Nanobody design against a glutathione S-transferase

The target is a glutathione S-transferase from the Terrabacteria group.

Target sequence: MNTDPIYHITTRSDWRKARSSMLYHPSSLESEGFIHCSALNQVCSSARRHFYGQTGLVLLEIDPTVSGMKVQWENTTGGEELFPHLYGPLPVRAVLRVYDFPPNPDGNFSLPAGLPARGD

Starting nanobody, numbered sequentially along the chain: QVQLVESGGGLVQAGGSLRLSCAASESISNFVLAGWFRQAPGPEREFVATIDFEDGSTYYRNSVKGRFTISRDNAKNTVYLQMNNMKPEDTAVYYCAALKLISGPVEEYEYYWGQGTQVTVSS

Backbone model:
Amino acid sequence: MNTDPIYHITTRSDWRKARSSMLYHPSSLESEGFIHCSALNQVCSSARRHFYGQTGLVLLEIDPTVSGMKVQWENTTGGEELFPHLYGPLPVRAVLRVYDFPPNPDGNFSLPAGLPARGD
Amino acid sequence: QVQLVESGGGLVQAGGSLRLSCAASESISNFVLAGWFRQAPGPEREFVATIDFEDGSTYYRNSVKGRFTISRDNAKNTVYLQMNNMKPEDTAVYYCAALKLISGPVEEYEYYWGQGTQVTVSS
Repeated sequence: MNTDPIYHITTRSDWRKARSSMLYHPSSLESEGFIHCSALNQVCSSARRHFYGQTGLVLLEIDPTVSGMKVQWENTTGGEELFPHLYGPLPVRAVLRVYDFPPNPDGNFSLPAGLPARGD
Repeated sequence: QVQLVESGGGLVQAGGSLRLSCAASESISNFVLAGWFRQAPGPEREFVATIDFEDGSTYYRNSVKGRFTISRDNAKNTVYLQMNNMKPEDTAVYYCAALKLISGPVEEYEYYWGQGTQVTVSS
């Protein structure tokens, strides 16, 4: 069982709303049936692909081992790379840390300070 | 370690009122959020009401809007839930919860729960 944290990119405003009810329920649960997450090494490429240049973002670091979490590693885009998908709303207690996640000046993203830089 | 102690639960007739209190062992100005959750027989605690200490916003479960009011008293380190026009479906163990922010640029949270107080609404 993979117990490494998984990550999710969202807006600070959506996170503040989730914090108020202690449950994060994004629109992707209704439209796609799951929440899009990433392994640490997938965060920046996912951010470039889906959030290029966008400000006001946060990166949620999530403990996938919290009871009730239904995480499936799958590919739904036709490639071979697997991504963690969370089937069901995310309880706020599963969120370990919240990082400000601004774009670099060129619109791409770098991992926030405080996360491993792959140099374990 | 923050401790939260609920009080004010008990038996009430439908249509009646109760006021729950949640006393914290440290200043509640240190929290970013506090609130009330409840658990009827069954596995899940459900959201009832929260107050965001950063902007003063309050949030309510739809089924309690207009009947319940969350508030705080910083001098007494206490969060309150005023429950009016109570219904049998409000019967549950009510838990106080609080969220404390530990560090600034990286938001690391500590989550605290009380032990719960029983509220029973008779028909």

All structures and binding outcomes described here are predicted from models of the complex rather than measured.

The first candidate carries L33->F in CDR1 of the binder, and the edit is predicted to be deleterious. In the starting design, L33 lies against target S20, at the end of a helix, and M22 in the adjoining loop. With phenylalanine the complex cannot be modeled reliably, so the ring may be too bulky for this space. The starting design remains the reference.

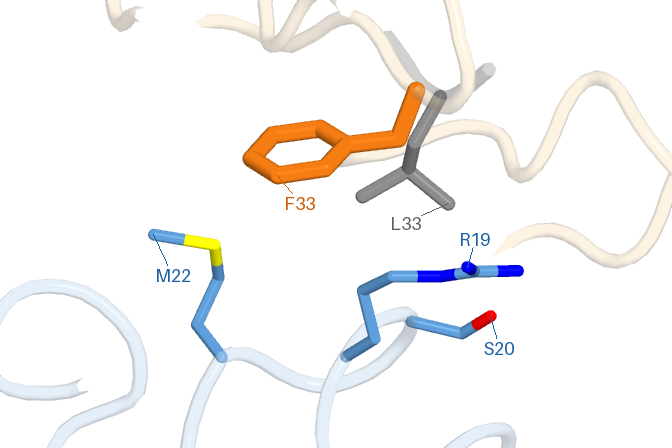
L33->F near target R19, S20 and M22, with the old side chain in gray, the new one in orange and target residues in blue. Each close-up shows one of several predicted models, with close polar atoms joined by dashes; only those that persist from model to model count as bonds in the text.

At the same position, L33->V gives a large predicted gain. Valine keeps the contacts with target S20 and M22 and adds R19. Its binder neighbors shift too: T50 trades side-chain packing with S20 for M22, D52 meets S20 but loses its salt bridge to R19, and F47 leaves S21. The shorter side chain plausibly lets CDR1 and CDR2 settle more comfortably around the helix end. This candidate becomes the reference.

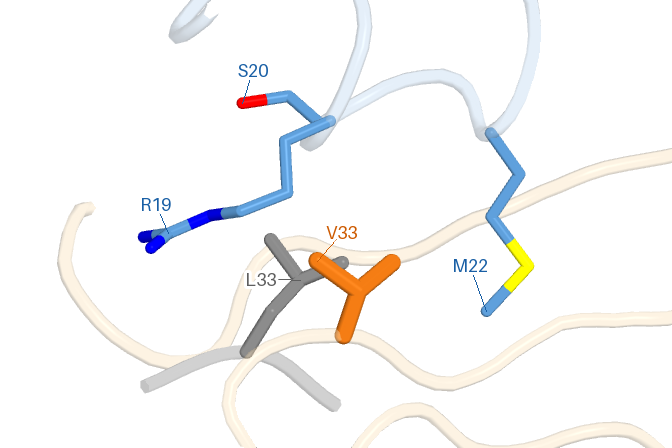
L33->V with target R19, S20 and M22.

The CDR2 edit Y59->L is predicted to be neutral. Leucine covers target S20 and S21 as tyrosine does, although binder T50 loses touch with M22 and D52 with S20. The aromatic ring and its hydroxyl appear dispensable here. The reference keeps Y59.

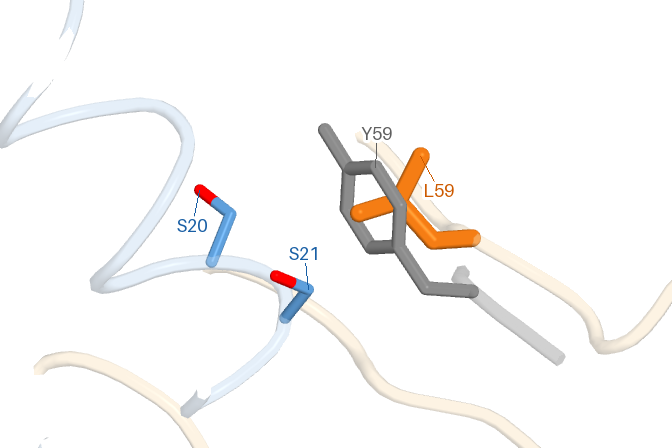
Y59->L with target S20 and S21.

In CDR3, V106->F leaves the ranking essentially unchanged. Both side chains rest against R97 and Y99 on a target strand. The larger ring finds no new partner, which suggests a surface with room to spare but little to offer extra bulk. V106 stays.

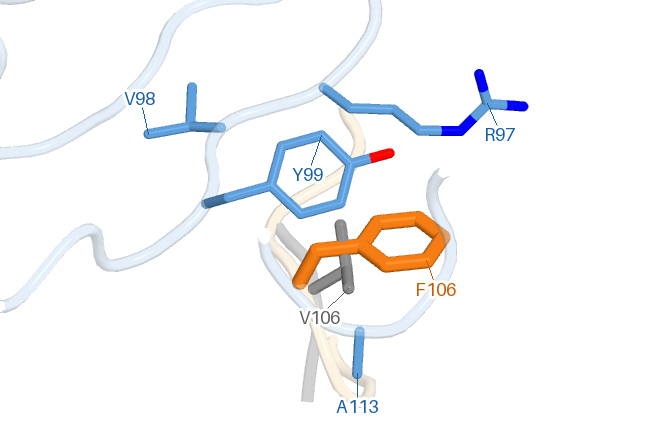
V106->F with target R97, V98, Y99 and A113.

The calculation is indifferent to A34->V in CDR1. Alanine only grazes target M22, and valine does no more, while neighboring binder V33 loses its contact with R19. Position 34 seems too peripheral for a little added bulk to help, and the edit is not kept.

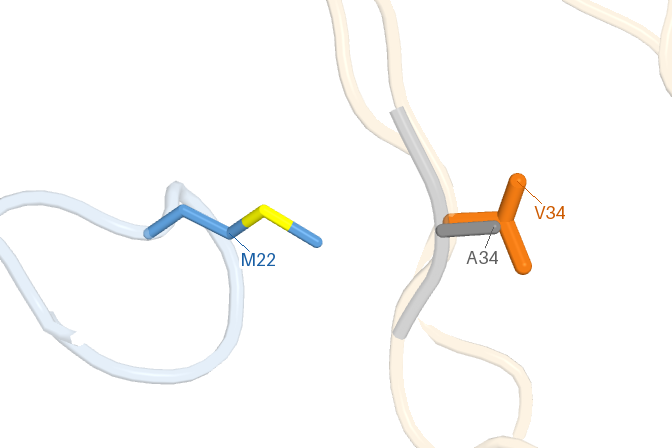
A34->V with target M22.

The next candidate, V33->I, is expected to be a much weaker binder. Isoleucine touches the same target residues as valine, R19, S20 and M22. Elsewhere binder T50 loses M22 and Y109 gains V98, changes that hardly account for so large an effect. Since leucine and phenylalanine also fare worse than valine, a tight size limit is the likeliest explanation. V33 is retained.

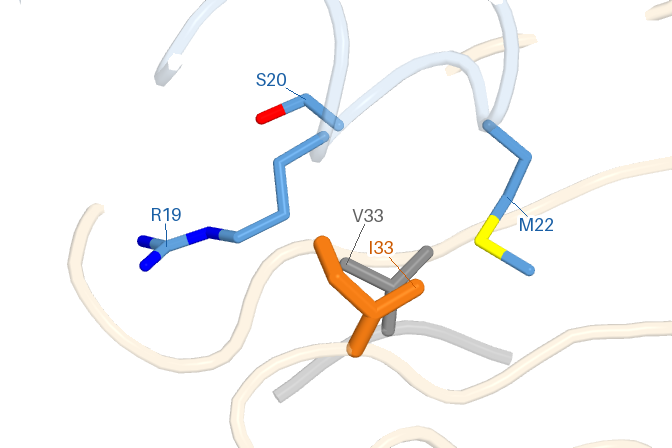
V33->I with target R19, S20 and M22.

G104->T, in CDR3, is predicted to be beneficial. Neither residue makes a lasting contact with the target, and binder Y109 even loses its hydrogen bond to target W15, so the contacts do not explain the gain. Threonine allows fewer backbone conformations than glycine and may steady the loop, but this is conjecture. The new reference carries V33 and T104.

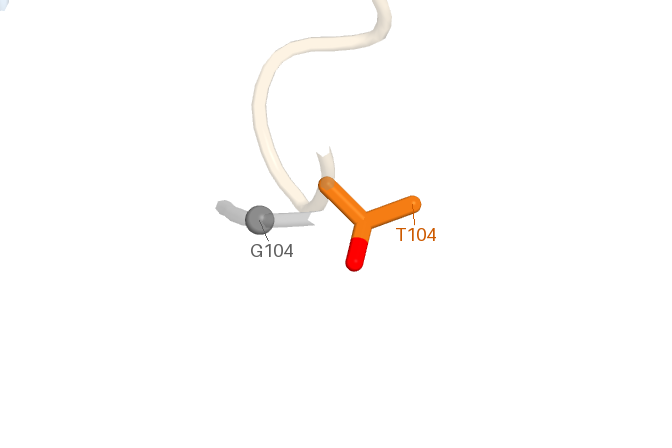
G104->T, with no target residue close enough to be drawn.

Farther along CDR3, Y111->F is favored by the calculation. Both rings lie against target M22 and R93. In the starting design, the tyrosine also formed hydrogen bonds to the backbone of target V92 and V95, but these are absent in the current reference. Taking an unpartnered hydroxyl out of water is costly, so phenylalanine may provide the same packing at a lower price. F111 joins V33 and T104 in the reference.

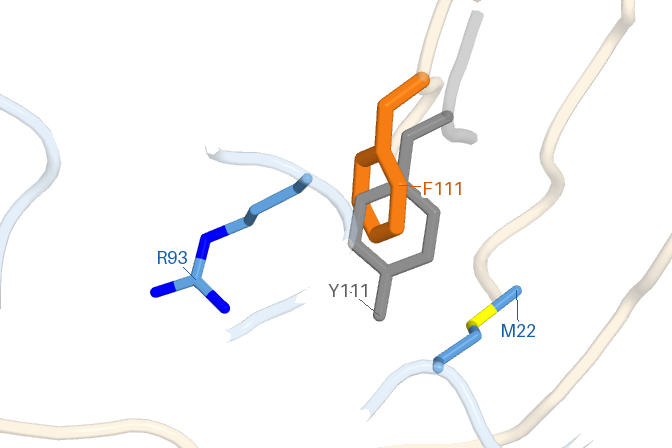
Y111->F with target M22 and R93.

With E54->Q in CDR2, the candidate ranks about level with the reference. The glutamate forms salt bridges to R16 and R19 on the target helix, whereas the uncharged glutamine offers a hydrogen bond to R19. Binder D52 and D55 still pair with R16, which may be why this charge can be spared. E54 is left in place.

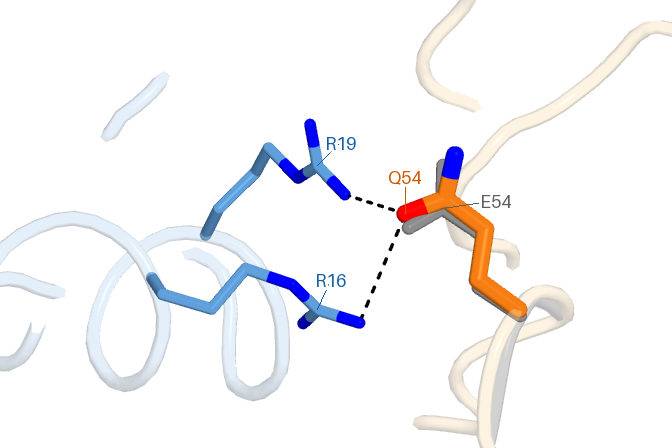
E54->Q with target R16 and R19.

The CDR3 edit L99->E brings a large predicted loss. Leucine rests against target R19, while glutamate only brushes R19, M22 and V92 and forms no salt bridge. Binder V33 also loses R19, and Y109 loses W15. An arginine has a hydrocarbon stem as well as a charged tip, and this position seems to need nonpolar packing, so a nearby positive charge is not enough to make an acid useful. The reference keeps L99.

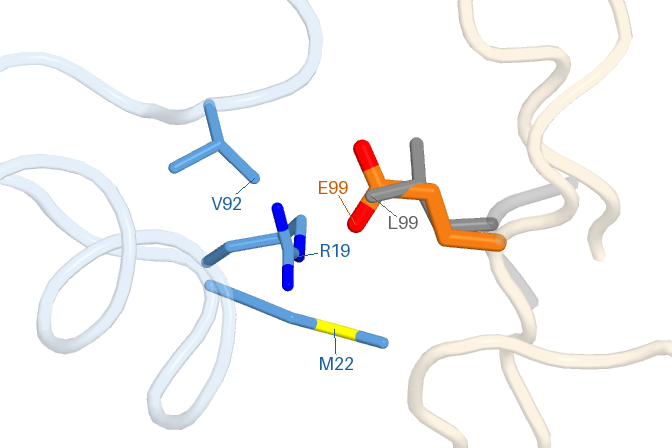
L99->E with target R19, M22 and V92.

Back in CDR1, A34->M produces neither a predicted gain nor a loss. Despite its length, methionine makes only the same glancing contact with target M22. As with valine, the added bulk does not appear to reach the interface in a useful way, and A34 stays.

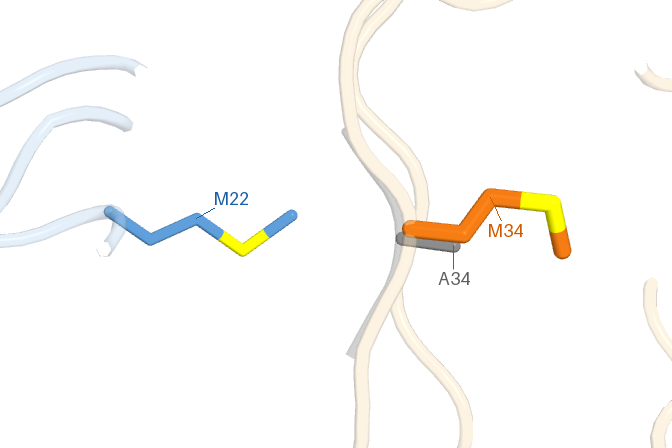
A34->M with target M22.

Y109->N, in CDR3, is strongly disfavored by the calculation. The tyrosine lies against target W15 and R19 and forms a hydrogen bond to R19. Asparagine gives up these interactions and instead bonds to the backbone of target V95, with a main-chain hydrogen bond to L96. Binder E107 shifts as well, abandoning its salt bridge to R12 for a hydrogen bond to W15 and a salt bridge to R19. The new polar contacts apparently cannot replace a broad ring fitted against the helix, and Y109 is retained.

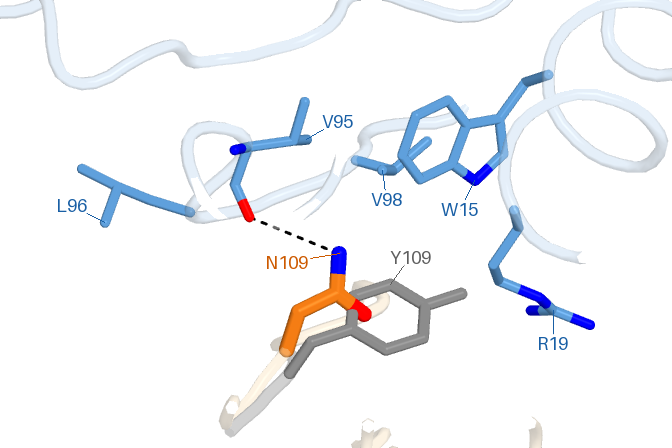
Y109->N with target W15, R19, V95, L96 and V98.

Lengthening a CDR2 acid with D55->E is predicted to be neutral. Either residue makes a salt bridge to target R16, whose long, flexible side chain can probably adjust to the extra methylene. The reference keeps D55.

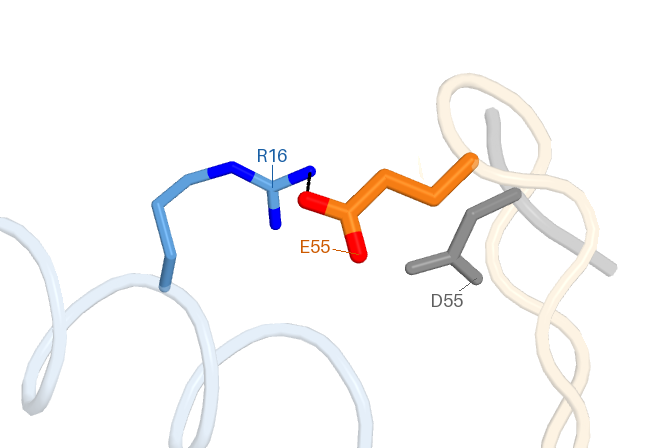
D55->E with target R16.

The candidate with T50->I, also in CDR2, ranks lower than the reference. Threonine forms a hydrogen bond to the backbone of target S20 and touches S21 and M22. Isoleucine preserves the packing but has no hydroxyl to make that bond, a likely cause of the loss. Elsewhere, binder A97 parts from M22, and Y109 gains a main-chain hydrogen bond to L96. T50 stays.

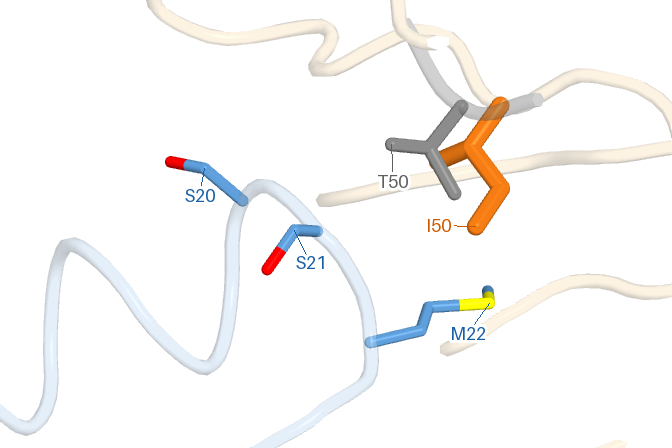
T50->I with target S20, S21 and M22.

Y109->S is predicted to be highly deleterious. The tyrosine engages target W15 and R19, but with serine the model yields no dependable arrangement of the complex, so no new contacts can be assigned. Taken with the asparagine result, this suggests that a small polar group cannot stand in for the large aromatic side chain. The reference is unchanged.

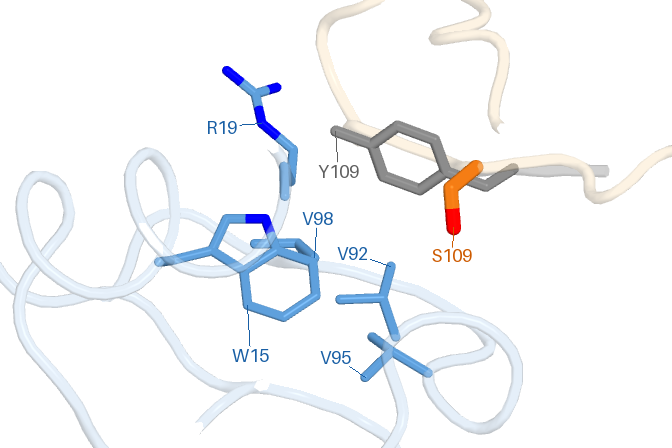
Y109->S with target W15, R19, V92, V95 and V98.

For T50->S, the calculation shows no appreciable change. Serine loses the contact with target S21 but keeps M22 and the hydrogen bond to the S20 backbone. Binder A97 and Y109 undergo the same changes as with isoleucine, so those are unlikely to explain why that candidate ranks lower. The comparison points to the hydroxyl as the useful part of threonine. The edit is not carried forward.

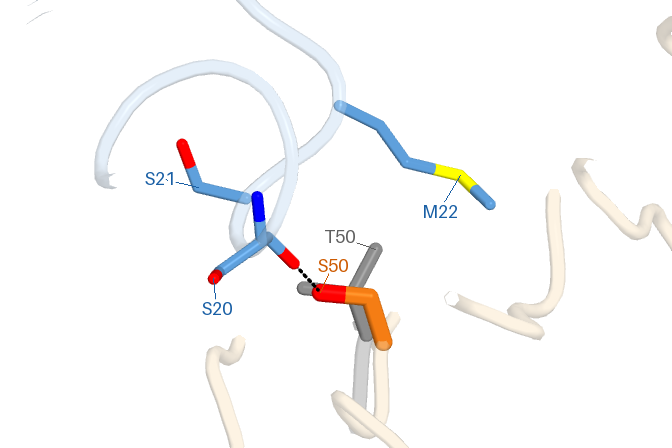
T50->S with target S20, S21 and M22.

The best design overall combines L33->V, G104->T and Y111->F. Its interface is modeled with confidence, and it is expected to be a much stronger binder than the starting nanobody.

Final sequence: QVQLVESGGGLVQAGGSLRLSCAASESISNFVVAGWFRQAPGPEREFVATIDFEDGSTYYRNSVKGRFTISRDNAKNTVYLQMNNMKPEDTAVYYCAALKLISTPVEEYEFYWGQGTQVTVSS

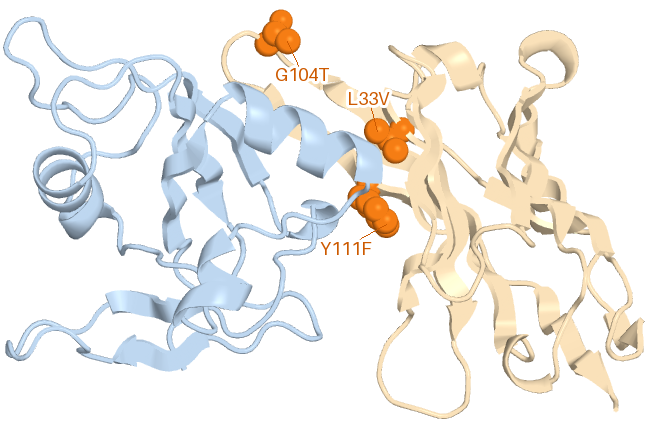
The whole final complex, with the target in pale blue, the binder in pale orange and the side chains that differ from the start as orange spheres.

Against this target, the predictions favor a close fit around the helix bearing W15, R19 and S20 and the adjoining M22. The binder positions that appear to carry this fit are 33, which prefers compact valine; 99, where nonpolar leucine meets R19; 109, where tyrosine spans W15 and R19; and 50, where threonine or serine offers a hydroxyl to the S20 backbone. Phenylalanine is preferred to tyrosine at 111, against M22 and R93, and threonine to glycine at 104, outside the direct contacts.

Around this core, the models place binder D52, E54 and D55 by target R16 and R19, and E107 and E108 by R12 and R97. The charge at 54 and the exact length at 55 appear flexible, while the other acids are not themselves varied. Positions 34, 59 and 106 tolerate the nonpolar replacements tried without a predicted gain. The calculation argues against side chains larger than valine at 33, an acid at 99, small polar residues at 109, and a bulkier side chain lacking the hydroxyl at 50.